# Fitting a helical minibinder to a RelE/ParE family toxin

The starting design is a 72-residue minibinder that lays two helices against a type II toxin-antitoxin system RelE/ParE family toxin from Alphaproteobacteria. All structures and outcomes here are computed predictions, plausible but untested by experiment.

Target sequence: MKRTVRLTQTARRDLLRLEDFLAEKSPEAANRAMNALSGALLSLGEHAERGRPAQEPGLRQINVPFGNSGYVIRYRIGPSAVVVTRVKHARER

Starting binder: MSKEEKKEAKLNMIFKAMMKVVKTDDDEGKTQAAFAILKLAKAGKLDEAIAKLEKLAKDNPELKELVKKLKQ

In silico complex, binder last:
């Protein structure tokens, strides 16, 4: 089922924070991480139901592999939209 | 630069610009356009990506300048 992908302001700030953190050490790594995250975000438009239930009721998440760890995208599935609510480093709480 | 290297550089320029839109623009229409362009760029469909970008750039001077560079 095809849905639009929307981001909350918190999710947008998460992406900026994650990029800034990596860019301080390696601008190339930051670019590769954003590329991985963009691919995962795009996939939610057609494959959002493949994610696992998150701890929060009604939310799902997918893992995005990157280096030795990766990221988690947390989102809600609506009738015509997937709303991305958080993007976190995989070891973040 | 070879033709392939020029194409890859242009696709990377499009990728960076569209991720900036996704991260900073809260307009749903612009975000959807950016994702559509990202999908084309990641598929290596440069001409299609430029065509969609030109429509998105209509009232954005920074994106208009990018389109100008991509068409060189």
């Amino acid at each position: 089922m095809k849905r639009t992908v929307r981001l909350t302001q918190t999710a947008r700030r998460d992406l900026l924070r994650l990029e800034d953190f990596l860019a301080e050490k390696s601008p190339e790594a930051a670019n590769r991480a954003m590329n991985a995250l963009s691919g995962a975000l795009l996939s939610l438009g057609e494959h959002a139901e493949r994610g696992r239930p998150a701890q929060e009721p009604g939310l799902r998440q997918i893992n995005v592999p990157f280096g030795n760890s990766g990221y988690v995208i947390r989102y809600r599935i609506g009738p015509s939209a997937v709303v991305v609510t958080r993007v976190k480093h995989a070891r973040e709480r | 630069m070879s033709k392939e290297e020029k194409k890859e550089a242009k696709l990377n320029m499009i990728f960076k610009a569209m991720m900036k839109v996704v991260k900073t623009d809260d307009d749903e229409g612009k975000t959807q356009a950016a994702f559509a362009i990202l999908k084309l760029a990641k598929a290596g469909k440069l001409d299609e990506a430029i065509a969609k970008l030109e429509k998105l750039a209509k009232d954005n001077p920074e994106l208009k300048e990018l389109v100008k560079k991509l068409k060189q």

On binder helix 1, Phe15 rests against target Met34 and Asn35, Met19 against target Ser38, and Val22 against target Leu7. The end of this helix and the following loop make backbone hydrogen bonds to target Arg12. Binder helix 2 spans the target strand from Thr4 to Leu7 and the helical surface from Asn35 to Glu46.

## The surfaces around target Leu16 and Asn35

Trial 1 makes K23R+T31S+F35Y, and the variant loses to the starting design on predicted affinity. Binder Arg23 keeps the lysine's contacts with target Leu15, Leu16 and Glu19, but Ser31 lacks the threonine's hydrogen bond to target Arg12. Where binder Phe35 meets target Val5, Leu7, Leu41 and Leu42, tyrosine meets only Val5. Its hydroxyl may suit this greasy patch poorly, though no single substitution can be blamed.

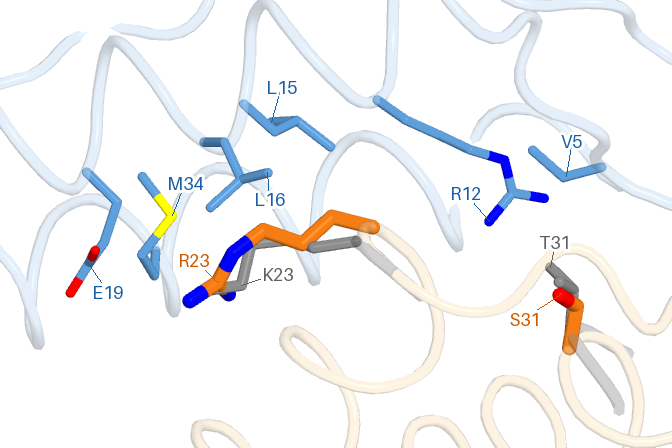
K23R and T31S near target Arg12, Leu15, Leu16 and Glu19, with old side chains gray, new ones orange and target residues blue. Each close-up shows one of several predicted models, with close polar atoms joined by dashes; the text follows the consensus of the predictions, so the two can differ.

With N12Q in trial 2, the binder may well hold the target much as before. Binder Asn12 has no lasting partner, while the longer glutamine hydrogen bonds to target Asn35. Binder Lys42 loses its own bonds to Asn35, so the exchange may cancel out. The starting design remains the current lead.

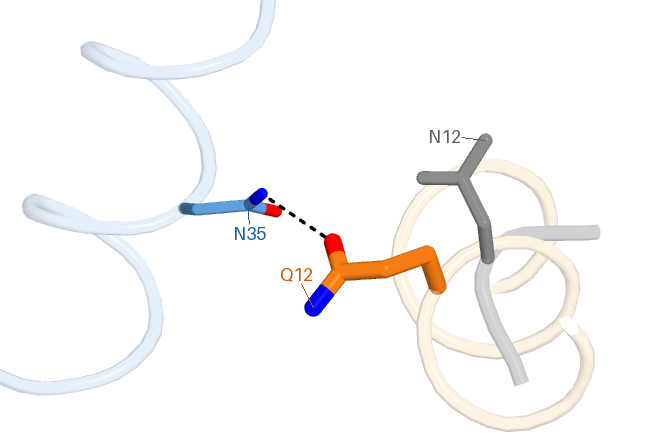
N12Q beside target Asn35.

In trial 3, K23M is predicted to help binding greatly. Binder Lys23 lies on target Leu15 and Leu16 and forms a salt bridge with target Glu19. Methionine gives up the bridge and keeps the leucine contacts. It probably covers this nonpolar surface without the cost of drawing a charge partly out of water. The variant becomes the current lead.

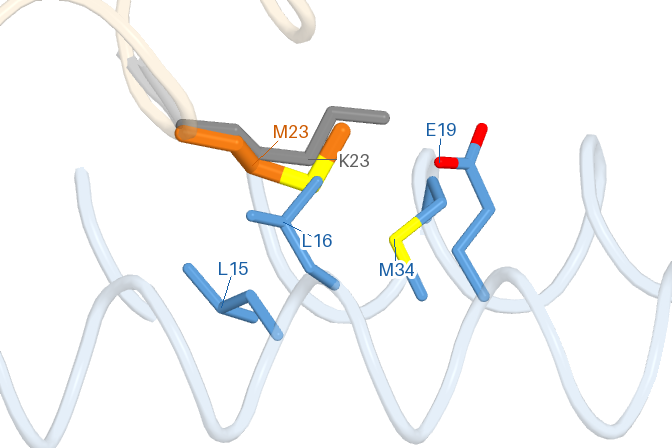
K23M with target Leu15, Leu16, Glu19 and Met34.

## Target Arg6 and the helix around Gly39

The computed binding call for E28K in trial 4 is a loss. Binder Glu28 lies against target Arg6 and forms a salt bridge with it. Lysine stays close but brings a like charge, so repulsion is the likely cause. Binder Phe15 also parts from target Met34 and Asn35. Glu28 stays.

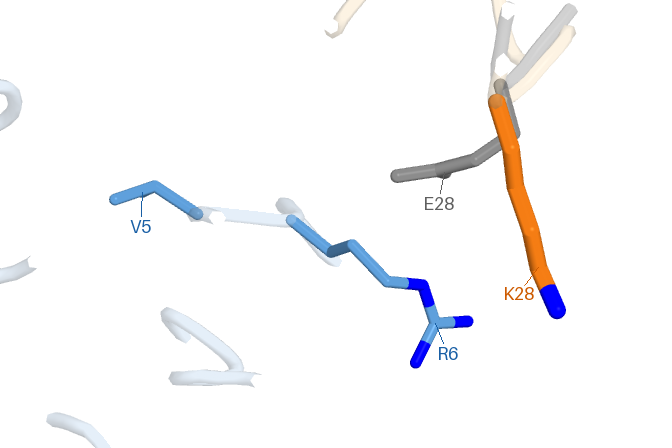
E28K beside target Val5 and Arg6.

Following K42T in trial 5, the target is expected to be bound far worse than by the current lead. In that lead, binder Lys42 hydrogen bonds to target Asn35 and Ser38, whereas threonine only grazes target Leu42. The short, branched side chain seems unable to reach the polar groups on this helix, and it is dropped.

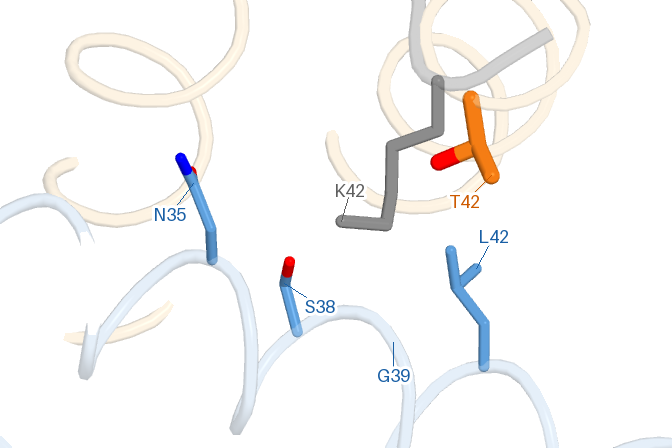
K42T facing target Asn35, Ser38, Gly39 and Leu42.

In trial 6, the K42H variant's affinity probably rises above the current lead's. Binder His42 gives up the lysine's bonds to target Asn35 but keeps the one to Ser38. It also bonds to the backbone of target Gly39 and lies against Gly39 and Leu42. Glycine leaves a helix surface open, which may let the flat, polar ring settle close. K42H is carried forward.

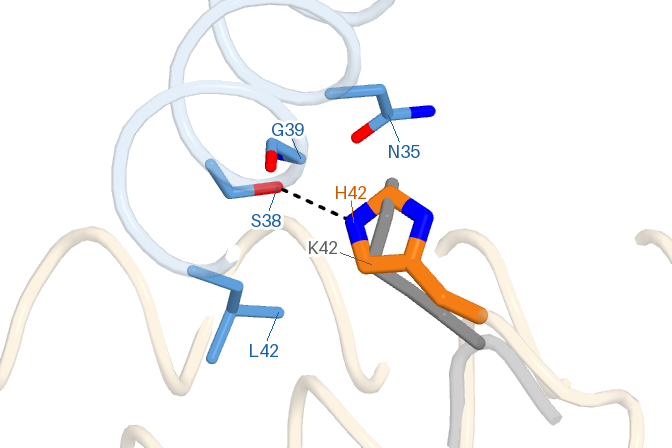
K42H facing target Asn35, Ser38, Gly39 and Leu42.

## Target Arg12 and its neighbors

Trial 7 makes F15L+K20R+T31I, which beats the current lead on modelled affinity. Binder Leu15 touches target Asn35 as phenylalanine does, and binder Arg20 keeps the lysine's salt bridge with target Glu19. Binder Thr31 has no stable contact by this stage, and isoleucine only brushes target Arg12. Elsewhere, binder Met19 reaches target Leu15, and the binder Met23 backbone bonds to Arg12. The gain may reflect better seating of helix 1, but it cannot be assigned to one substitution. All three enter the current lead.

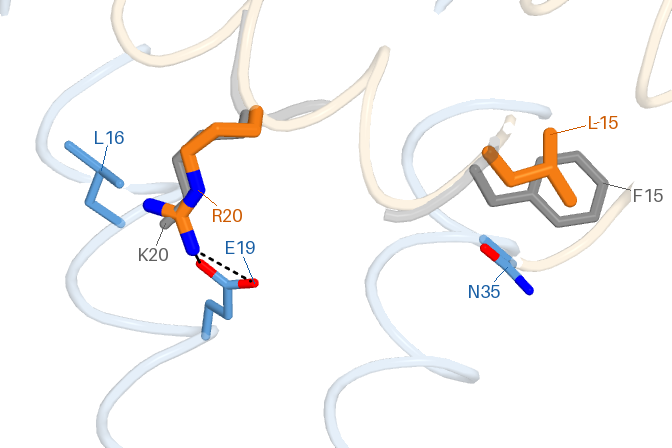
K20R and F15L with target Leu16, Glu19 and Asn35.

With I31W in trial 8, the binder may well bind far less avidly. Unlike isoleucine, tryptophan presses against target Arg6, Leu7 and Arg12. However, binder Val22 and Met23 lose their backbone bonds to Arg12, and binder Thr24 leaves target Leu16. The bulky ring apparently disturbs how helix 1 holds the arginine, at a cost its new contacts do not repay. Ile31 stays.

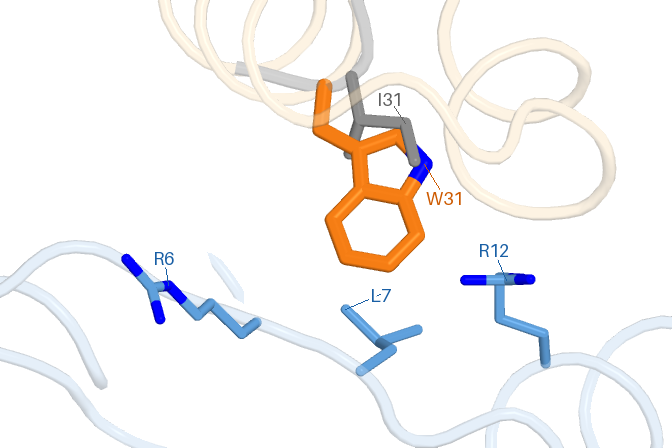
I31W among target Arg6, Leu7 and Arg12.

In trial 9, T24Y hurts predicted binding. Both side chains rest on target Leu16, and binder Asp26 even gains a salt bridge with target Arg12, so the contacts do not explain the loss. Thr24 is retained.

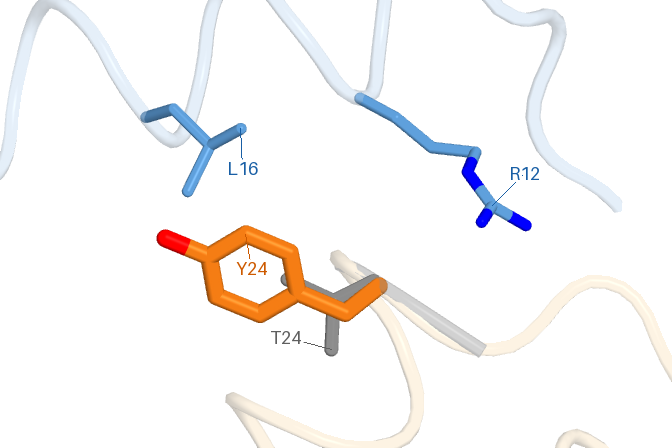
T24Y near target Arg12 and Leu16.

## The face around target Ser38 and its margins

For R20W+F35V+L38F in trial 10, the computed call is a large loss. In the current lead, binder Arg20 pairs with target Glu19, Phe35 covers the target's valine and leucine patch, and Leu38 meets target Ser38. The variant cannot be placed reliably on the target, so its contacts are unknown. The lost charge, the smaller valine or crowding by the new rings could each contribute. None is kept.

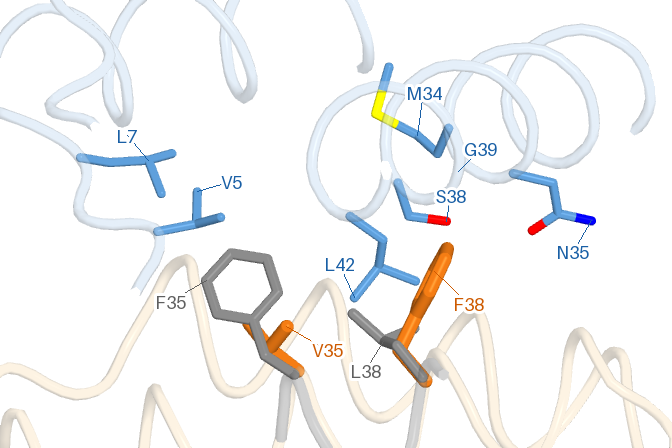
F35V and L38F, laid onto the earlier design's pose, near target Val5, Leu7, Ser38 and Leu42.

Following K16H+M19Y+K39L in trial 11, the target is predicted to be bound much more weakly. Binder Lys16 skims target Asn31, whereas histidine meets target Met34. Binder Tyr19 keeps the methionine's contact with target Ser38 but trades target Leu15 for Met34. Binder Leu39 still touches target Leu42, without the lysine's salt bridge to target Glu46. That missing pair and the tyrosine's bulk are both plausible causes. The current lead stands.

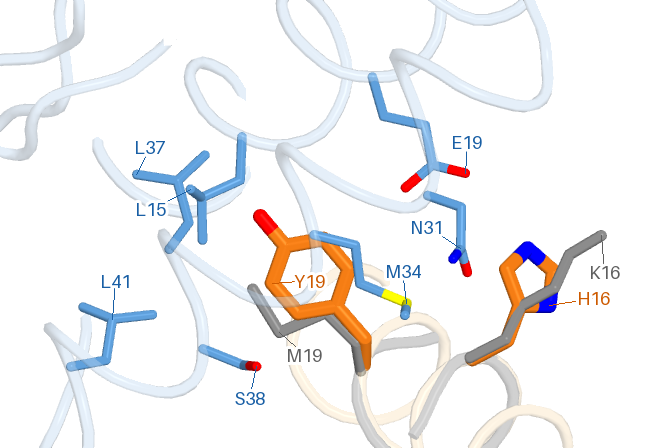
M19Y and K16H with target Leu15, Asn31, Met34 and Ser38.

In trial 12, the T24V variant's affinity probably stays level with the current lead's. Valine resembles threonine in shape and likewise rests on target Leu16, suggesting that the hydroxyl adds little. The substitution is not adopted.

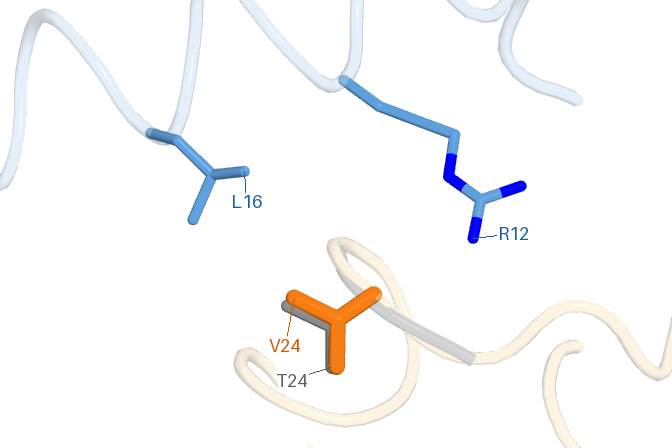
T24V near target Arg12 and Leu16.

Trial 13 makes F35M, which ties with the current lead on predicted affinity. Methionine keeps the ring's contact with target Val5 but not those with Leu7, Leu41 and Leu42, and binder Met23 loses its backbone bond to target Arg12. The contacts alone do not explain the tie, though nonpolar character may matter more here than full coverage. Phe35 stays.

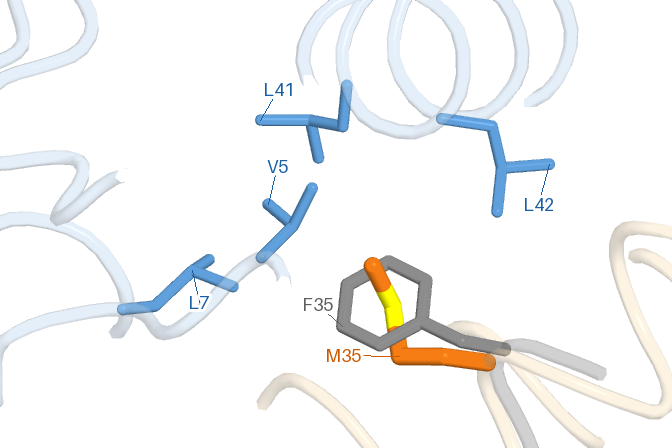
F35M with target Val5, Leu7, Leu41 and Leu42.

With E28T+K39L+H42Q in trial 14, the binder may well grip the target far less tightly. Binder Thr28 nearly loses the glutamate's contact with target Arg6, and Leu39 again cannot pair with target Glu46. Binder Gln42 bonds to target Ser38 and the Asn35 backbone but lacks the histidine's hold on Gly39 and Leu42. Helix 1 also sheds contacts with target Arg12, Leu15 and Leu16. The individual costs cannot be separated, and the set is discarded.

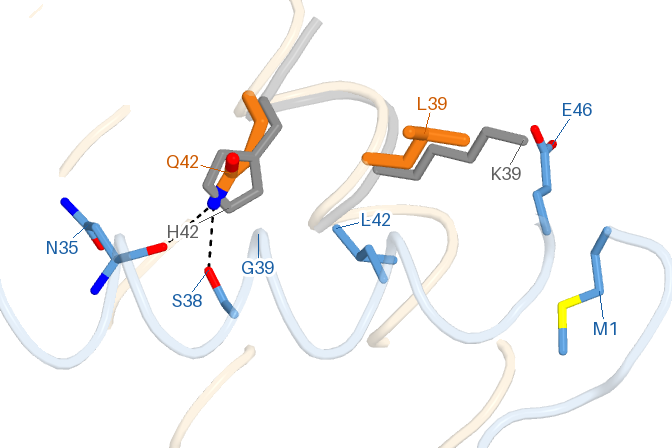
H42Q and K39L with target Asn35, Ser38, Gly39, Leu42 and Glu46.

## The binder loop beside target Arg12

In trial 15, D25E is neutral for modelled binding. Both residues bond to target Arg12 through the binder backbone, which probably makes side-chain length unimportant. The current lead keeps Asp25.

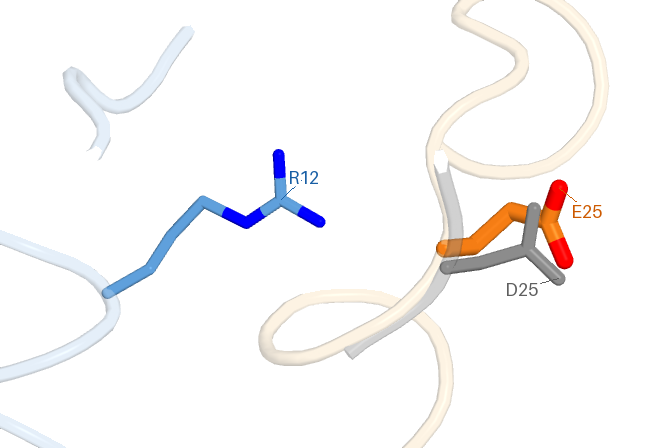
D25E beside target Arg12.

The predicted call for V21S+D25E+D26E in trial 16 is no appreciable change. Binder Ser21 loses the valine's glancing contact with target Arg12, binder Glu25 keeps the backbone bond, and Glu26 remains as marginal as aspartate. Binder Val22 loses its bond to Arg12, but the remaining backbone bonds may suffice. The set is not carried forward.

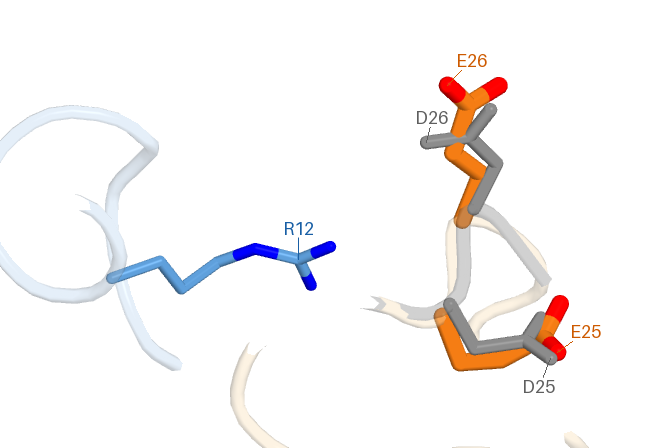
D25E and D26E beside target Arg12.

## The interface as a whole

The best design comes from trial 7. It carries F15L+K20R+K23M+T31I+K42H and is predicted to bind far better than the starting design.

Final binder: MSKEEKKEAKLNMILKAMMRVVMTDDDEGKIQAAFAILKLAHAGKLDEAIAKLEKLAKDNPELKELVKKLKQ

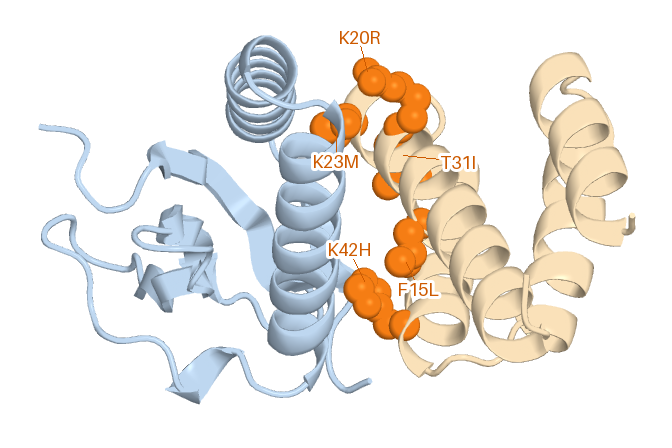
The final complex, with the target pale blue, the binder pale orange and side chains that differ from the start as orange spheres.

The predictions most clearly favor a nonpolar methionine at binder position 23, over target Leu15 and Leu16, and a histidine at binder position 42, hydrogen bonding to target Ser38 and Gly39. They also favor keeping the backbone of binder residues 22, 23 and 25 within reach of target Arg12. Binder position 35 accepts phenylalanine or methionine, position 24 a small branched residue, and position 25 either acid.

The favored design also sets binder Glu28 by target Arg6, Arg20 by target Glu19 and Lys39 by target Glu46, though only position 28 is tested alone. Binder Met19 and Leu38 rest on target Ser38, and binder Gln32 bonds to the target strand.

The predictions disfavor lysine at binder positions 23 and 28, a short threonine at 42, and large aromatics at 24 or 31, even when the variant gains contacts.